Tuning a helical minibinder against a DUF2190 domain-containing protein

This site poses a problem of mixed chemistry. Its strands and loops are rich in glycine, alanine, valine and threonine, with glutamates scattered among them, so a binder has to cover small nonpolar patches while accommodating exposed backbone and negative charge. The target is a DUF2190 domain-containing protein from a Gammaproteobacteria bacterium, possibly just one domain of it.

Target sequence: MSVTQDTFGQYAGIGFHGQQNTDFPSWISSQHAEGGAIPFGVAVSFGTADHQAVIGGAASADLIGVTVRTQAVENNAAGESVYAEDKAMSVMEKGRMFVTVSDGATRGAPVYVVPATGELVSTVGTNVALTGARFLRSCAAGEVSEIEIK

Starting binder, 71 residues: QNRARQFMREFRQGGGFSREERRRFNRQAGQLSFEQRRFLAQQIQRDPNFARRFAEQDNPQRFIQRARENQ

The predicted pose of the binder on its target:
Amino acid sequence: MSVTQDTFGQYAGIGFHGQQNTDFPSWISSQHAEGGAIPFGVAVSFGTADHQAVIGGAASADLIGVTVRTQAVENNAAGESVYAEDKAMSVMEKGRMFVTVSDGATRGAPVYVVPATGELVSTVGTNVALTGARFLRSCAAGEVSEIEIK
Amino acid sequence: QNRARQFMREFRQGGGFSREERRRFNRQAGQLSFEQRRFLAQQIQRDPNFARRFAEQDNPQRFIQRARENQ
Repeated sequence: MSVTQDTFGQYAGIGFHGQQNTDFPSWISSQHAEGGAIPFGVAVSFGTADHQAVIGGAASADLIGVTVRTQAVENNAAGESVYAEDKAMSVMEKGRMFVTVSDGATRGAPVYVVPATGELVSTVGTNVALTGARFLRSCAAGEVSEIEIK
Repeated sequence: QNRARQFMREFRQGGGFSREERRRFNRQAGQLSFEQRRFLAQQIQRDPNFARRFAEQDNPQRFIQRARENQ
């Protein structure tokens, strides 16, 4: 890797966790946060009523998509910006976004979801696949990658 | 249908994560930072009973901090 920004357009916009890549088309639905506050950049699944979603999920078929970073209306006790309980969330069902990947990622690899927390990871283990999703770039553990959800 | 499937999965999973227990878990997890949720997930992967212990806490921040210090 070398050279100026003009030569490496792919370095434009490093991206931060939960940030939508608006240079690409997306499908984003509105869901209300059920059961508690839900952070950005995590997978959510169907809740107990229409237009409600819960963090994480136990099966790929239950997953709706990934929460998109928006203007935060509150921080939780740890100082993280979250969708408050019962607040409407933007949930990306298709599109591209940036996420921190705690176990690192390999370009082209499938995206998995930690059932309890909705964290997006590259390790299969006991995690569930986010159907149609892949990492678009490799990254080291704890760094940001970009995912595509088709 | 997906809501019913999700509920039954949570109800049937060994160790009894009831709907109320999952709601407590979600409410406590919603107070954590990204790094704290990462630690939480790692502990649950090692010991699923950690999820129940976490859900029972009145102070999830203190519980997580103490568990990290003991690691």

Every structure and binding change here comes from a computational model judging predicted interfaces, and none is measured.

The binder initially makes contact mostly through helices 2 and 3. Each step mutates the best design so far, the incumbent, and is compared with it. Target residues are always labelled as such; all others belong to the binder.

1. Q28N/N49D changes positions in helices 2 and 4, neither in steady contact with the target. Bottom line: greatly improved predicted binding, and both mutations are carried forward. The new residues make no steady contact either, but the pose shifts. F34 gains packing against target E119 and R37 against target T117, while R22 loses its hydrogen bond to the backbone of target I55. The benefit looks indirect and can't be assigned to either mutation.

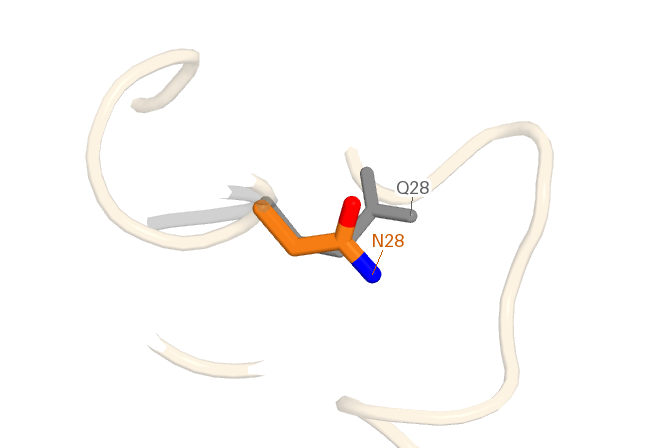
Q28N, with no target residue near enough to draw; in the close-ups, old side chains are gray, new ones orange and target residues blue. The close-ups each come from a single predicted structure, whose polar contacts are dashed; some don't hold up in repeat predictions, and the text doesn't count them.

2. Q45E/R46Q alters neighbours in helix 3, where Q45 hydrogen-bonds to target T126 and R46 has no steady partner. Engineered into the incumbent, the pair roughly preserves predicted binding and is not kept. The pose shifts, E45 only grazes target T126, and Q46 stays out of the interface. That hydrogen bond seems to be worth little.

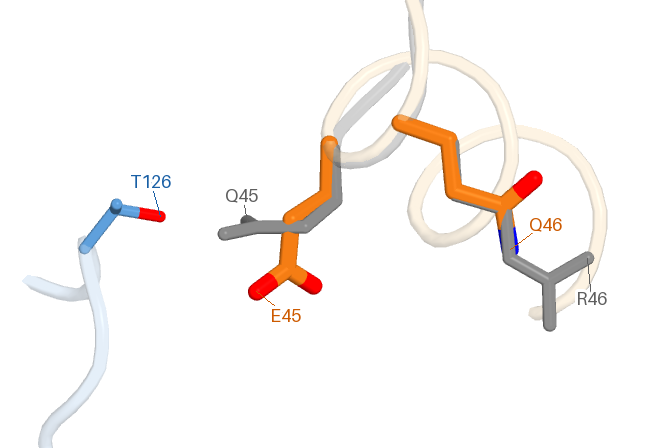
Q45E/R46Q beside target T126.

3. R19H/Q61K replaces two marginal contacts: R19 brushes target T48, and Q61, in helix 5, brushes target A77 and A78. The variant's predicted affinity sinks far below the incumbent's. H19 has no steady contact, while K61 packs against target A78 and hydrogen-bonds to the backbone of target A77. The contacts don't explain the drop, and a new hydrogen bond is evidently no guarantee of progress.

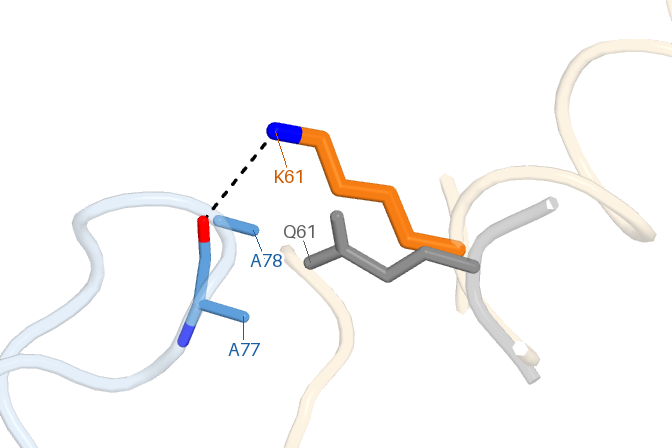
Q61K with target A77 and A78.

4. F11I/S33N/R37W spans helix 1, a loop and helix 3. F11 has no steady contact and S33 skims target A78 and E80, while R37 packs against target P39 and T117 and forms a salt bridge with target E80. For this variant, the predicted strength of binding shrinks sharply, and the model cannot place it with confidence. Tryptophan can't replace arginine's charge, which makes R37W a natural suspect, though the other mutations may contribute.

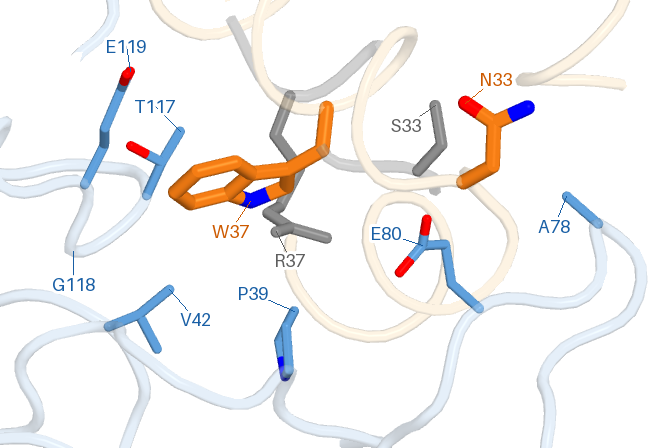
R37W and S33N near target P39, A78, E80 and T117.

5. M8Y/E35W/Q61Y introduces three aromatics. M8 rests against target A58 and P115, E35 has no steady partner, and Q61 lightly touches target A77 and A78. With these engineered in, the target is predicted to find the binder a much looser partner. Yet contacts abound: Y8 meets target P115 and T126, W35 target T100, S102 and G142, and Y61 target A78. F34 also reaches target H17, and R38 hydrogen-bonds to target S102. None of this accounts for the loss, although Q61 has now been replaced in two poor variants.

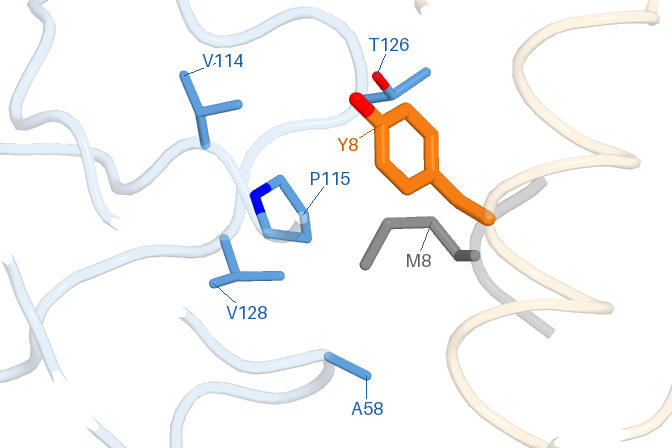
M8Y among target A58, P115 and T126.

6. F11S/R27Q changes F11, which has no steady target contact, and R27, which has a backbone-to-backbone hydrogen bond with target G35 and a salt bridge with target E85. Bottom line: much poorer predicted binding. Q27 keeps the backbone bond but offers target E85 only a neutral hydrogen bond, and S11 has no steady partner. Losing the charge pair is a plausible cause, but F11S could share the blame.

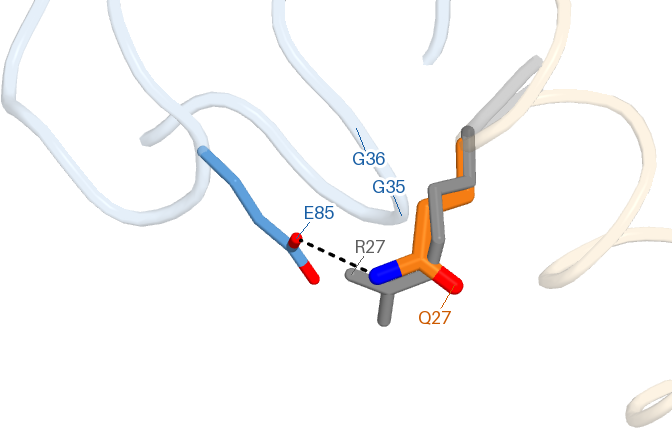
R27Q with target G35, G36 and E85.

7. F11H/N26D/I44N mutates the non-contacting F11, along with N26, which lies against target G35 and I55, and I44, which grazes target A116. Engineered into the incumbent, the trio greatly loosens predicted binding, leaving no reliable pose. Aspartate may be costly to bury against a glycine and an isoleucine, and the other two mutations remove hydrophobic side chains that could support the fold. These explanations can't be separated here.

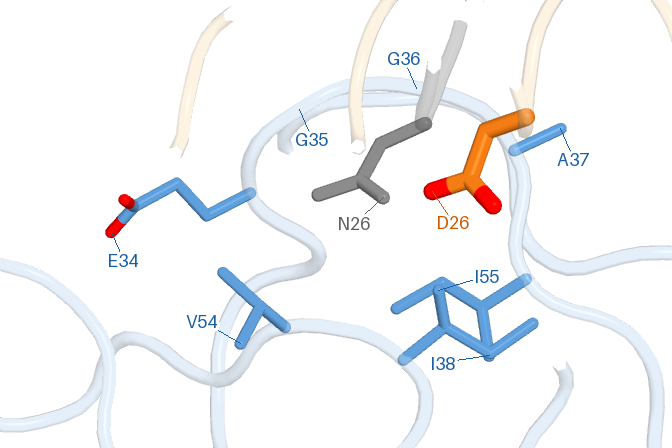
N26D near target G35, V54 and I55.

8. M8H/A29V/Q45E involves M8, packed against target A58 and P115, A29, with no steady contact, and Q45, hydrogen-bonded to target T126. The variant's predicted affinity rises above the incumbent's, so it takes over with all three mutations. H8 packs against target P115 and T126 and hydrogen-bonds to the latter's backbone. V29 just reaches target I55 and A116, and E45 keeps the bond to target T126. Histidine's polar ring and valine's extra nonpolar bulk could each help, but neither is tested alone.

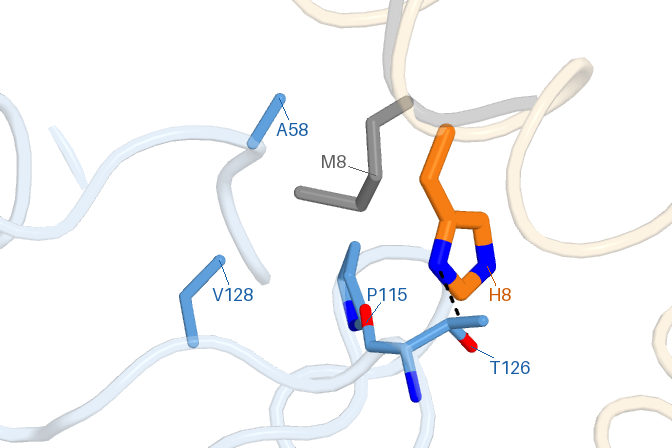
M8H with target A58, P115 and T126.

9. F11K/F34Y changes two phenylalanines. In the new incumbent F11 contacts target A58, while F34 packs against target T100 and E119 and hydrogen-bonds through its backbone to target E80. For this variant, the predicted strength of binding persists, and the incumbent stays. The pose shifts, K11 loses steady contact and H8 leaves target P115. Y34 keeps the backbone bond and adds a hydrogen bond to target E119, which may offset those losses. Phenylalanine at 11 is dispensable here, so be wary of blaming it for the earlier drops.

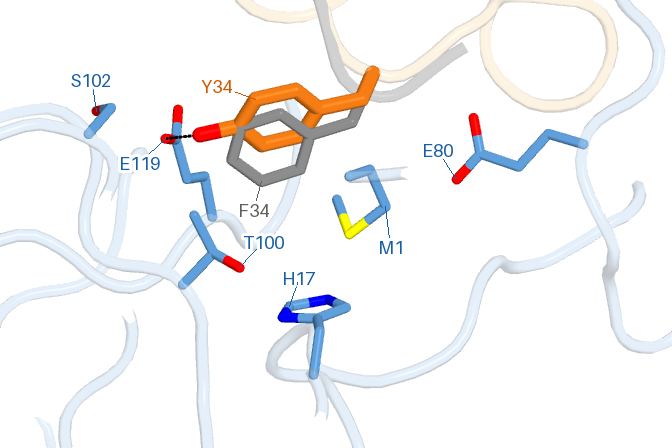
F34Y near target E80, T100 and E119.

10. F25Y/R38K/E45D makes three conservative swaps where F25 touches target A116, R38 touches target S102 and E45 hydrogen-bonds to target T126. The target is predicted to find this an essentially unchanged partner, and it is set aside. Y25 hydrogen-bonds to the backbone of target A116, while K38 and D45 keep their predecessors' contacts. Elsewhere H8 reaches target A58, N26 target G35 and R12 the backbone of target F46, but F34 leaves target T100. Similar chemistry seems to suffice at all three positions.

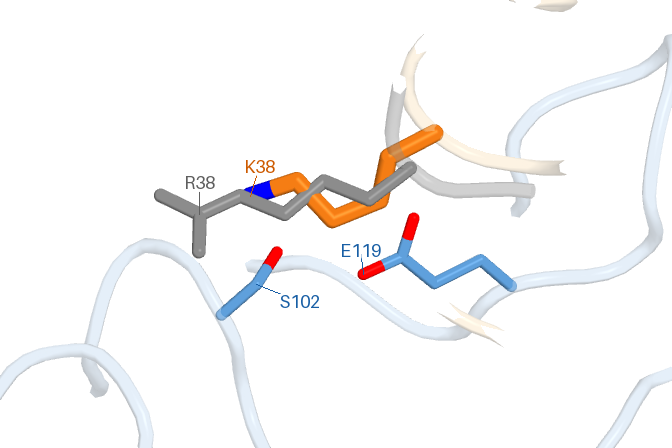
R38K beside target S102 and E119.

11. R37N/R38Q/E45S removes three charges from helix 3. R37 pairs with target E80 and lies against target P39 and T117, R38 touches target S102, and E45 bonds to target T126. Bottom line: far poorer predicted binding, with no trustworthy pose. Asparagine is neutral and probably too short to stand in for R37, although losing the neighbouring positive charge may matter too.

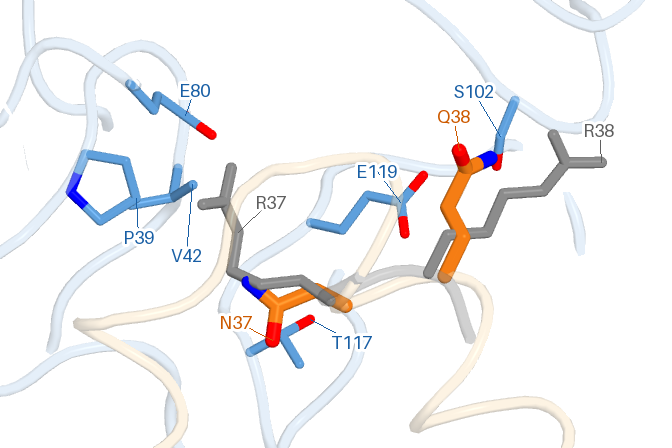
R37N/R38Q laid onto the earlier design's pose, near target P39, E80, S102 and T117.

12. R5W/E45V replaces two residues that meet target T126, R5 by packing and E45 by a hydrogen bond. Engineered into the incumbent, the pair about preserves predicted binding and isn't adopted. W5 has no steady contact, and V45 only brushes target T126. Both interactions fade at little cost, suggesting that this edge of the site contributes modestly.

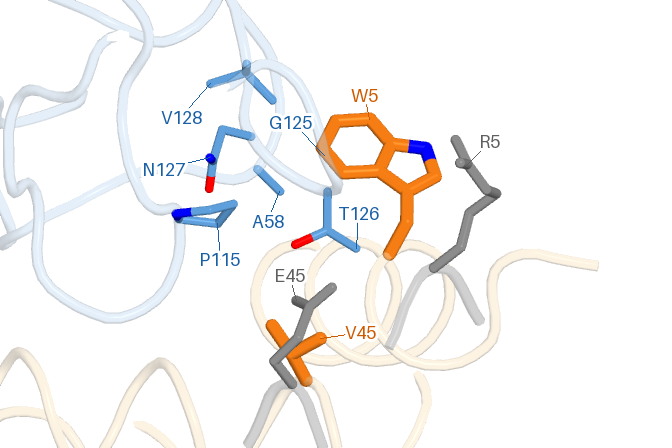
R5W/E45V around target P115 and T126.

13. R12K/R37L swaps two arginines. R12 packs against target A58, and R37 bridges to target E80 while covering target P39 and T117. The variant's predicted affinity sinks far below the incumbent's, and no convincing pose emerges. Lysine retains the charge at 12, whereas leucine offers nonpolar surface at 37 but nothing for the carboxylate. A lost salt bridge fits both the tryptophan and asparagine results as well.

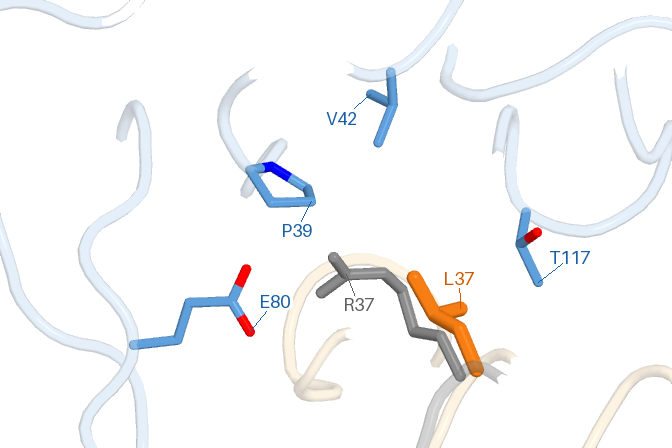
R37L laid onto the earlier design's pose, with target P39, V42, E80 and T117.

14. R12M/E45L puts nonpolar side chains where R12 touches target A58 and E45 hydrogen-bonds to target T126. For this variant, the predicted strength of binding persists, so the incumbent remains. M12 makes no steady contact, and L45 packs against target T126. Neither position appears to need a charge.

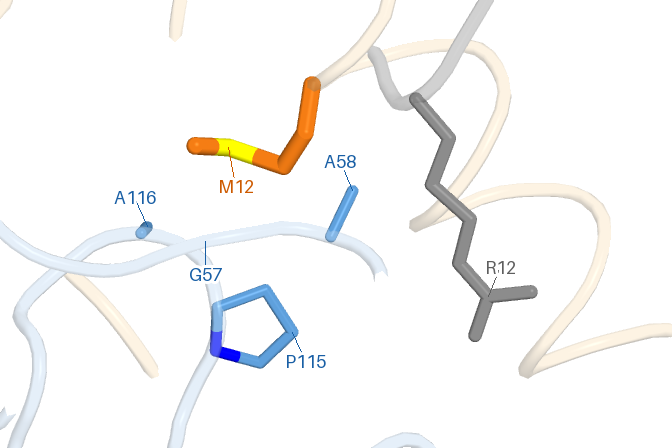
R12M, with the old binder laid onto the new pose, near target A58, P115 and A116.

15. R5E/R12K/L32I alters R5 and R12, which rest on target T126 and A58 respectively, and loop residue L32, whose backbone hydrogen-bonds to target N76. The target is predicted to find this much the same partner, and nothing is kept. E5 and K12 lack steady contacts and H8 slips off target P115, but I32 retains the backbone bond. Since R12K is tolerated here, R37L is very likely what hurts in step 13.

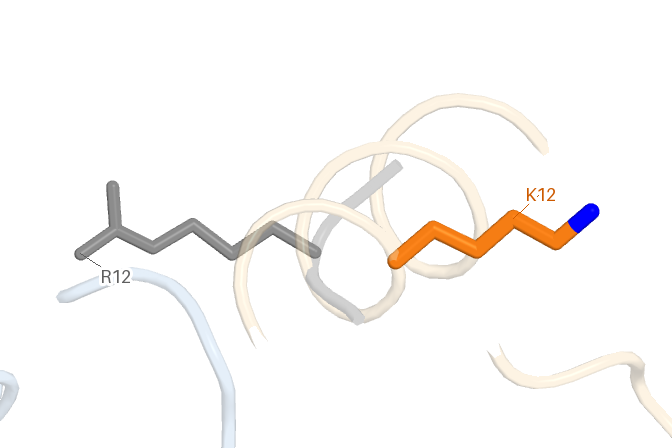
R12K, with the old binder laid onto the new pose and no target residue near enough to draw.

16. F34P/A55D changes F34, with its backbone bond to target E80 and packing against target T100 and E119, and A55, which has no steady contact from helix 4. Bottom line: poorer predicted binding. P34 merely packs against target E80, and D55 stays out of the interface. Proline has neither a backbone NH nor an aromatic ring, both of which the tolerated tyrosine keeps. That is the likely reason, though A55D isn't ruled out.

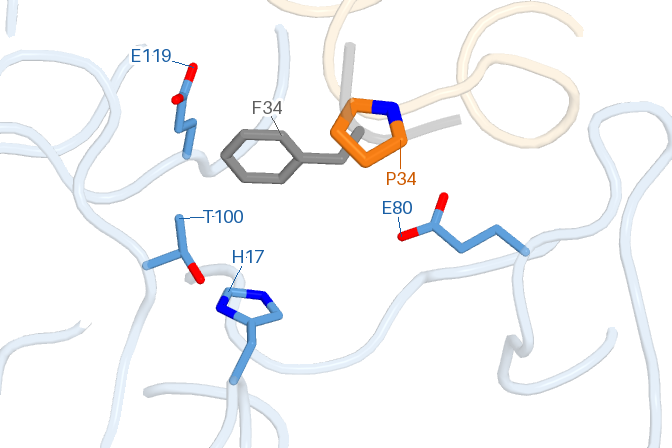
F34P among target H17, E80, T100 and E119.

17. F25I/G30T/R38K mutates F25, lying on target A116, G30, whose backbone bonds to target N76, and R38, touching target S102. Engineered into the incumbent, the set severely loosens predicted binding, and the pose becomes uncertain. R38K is tolerated in step 10, so suspicion falls on helix 2. Threonine may crowd a close backbone approach that glycine allows, or isoleucine may be a poor substitute for an aromatic ring.

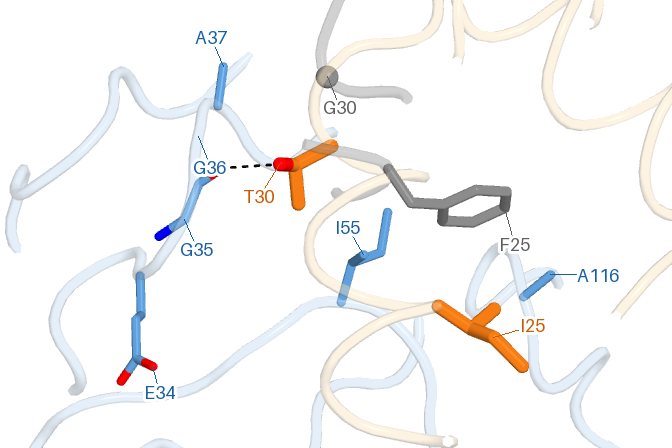
G30T and F25I near target G35, I55 and A116.

18. N2L/A4N/H8L reworks the N-terminal end. N2 has no steady contact, A4 grazes target T126, and H8 packs against target P115 and T126 and bonds to the latter's backbone. The variant's predicted affinity stays about level with the incumbent's, and it isn't carried forward. L2 remains free, N4 packs against target T126, and L8 hardly reaches it. Either N4 compensates, or histidine's hydrogen bond matters less than step 8 might suggest.

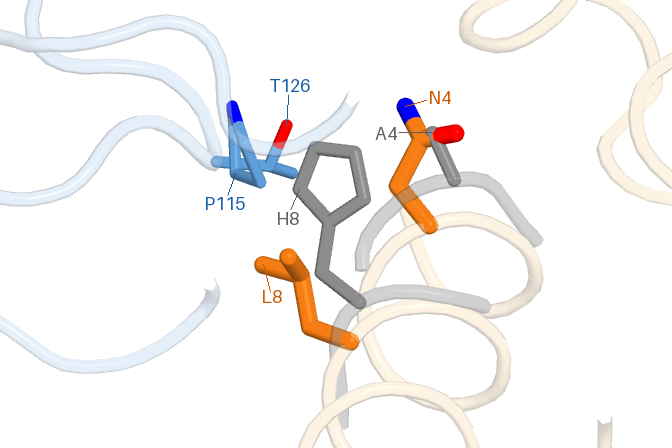
H8L and A4N beside target P115 and T126.

19. N26L/R37N/A41F replaces N26, against target I55, R37, on target P39, T117 and E80, and A41, which skims target V114 and T117. For this variant, the predicted strength of binding shrinks drastically, with no dependable pose. Losing R37 may be enough to explain it, so this says little about leucine at 26 or whether phenylalanine fits at 41.

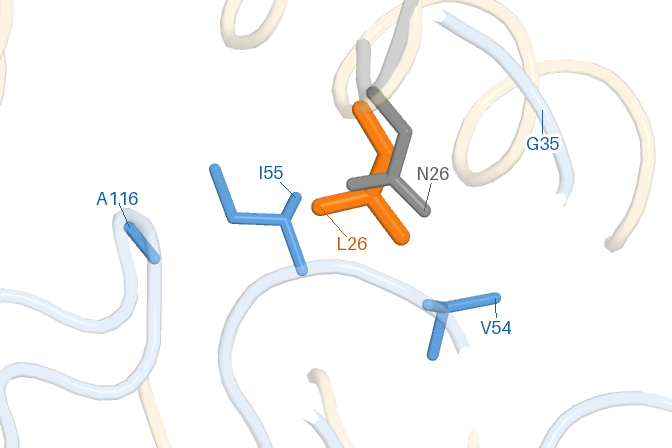
N26L laid onto the earlier design's pose, near target G35, V54, I55 and A116.

The best design is the incumbent from step 8, Q28N/N49D plus M8H/A29V/Q45E. It has a confidently modelled interface and is predicted to bind far better than the starting binder.

Final sequence: QNRARQFHREFRQGGGFSREERRRFNRNVGQLSFEQRRFLAQQIERDPDFARRFAEQDNPQRFIQRARENQ

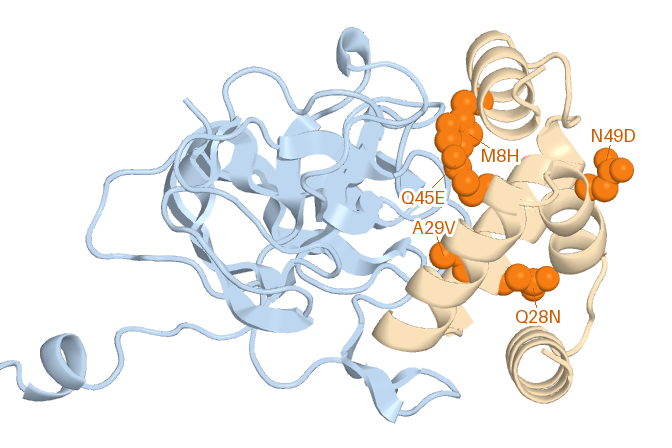
The final complex, with the target pale blue, the binder pale orange and side chains that differ from the start shown as orange spheres.

So what does this target want? The predictions most consistently favor arginine at 37, long enough to lie across target P39 and T117 and charged to pair with target E80. They also favor, on thinner evidence, arginine at 27 for target E85. Backbone hydrogen bonds from 27, 30, 32 and 34 to target G35, N76 and E80 run through the middle of the interface. Around them, the favored choices are phenylalanine or tyrosine at 25 and 34, glycine at 30, and arginine or lysine at 38. N26 and Q61 are safest left alone, though their replacements always come with other mutations.

The contacts from positions 5, 8, 12 and 45 to target A58, P115 and T126 look permissive. N28 and D49 are worth keeping as a pair despite making no steady contact, and H8, V29 and E45 as a set. The predictions argue against neutral residues at 37, proline at 34, and piling on aromatics simply to add contacts.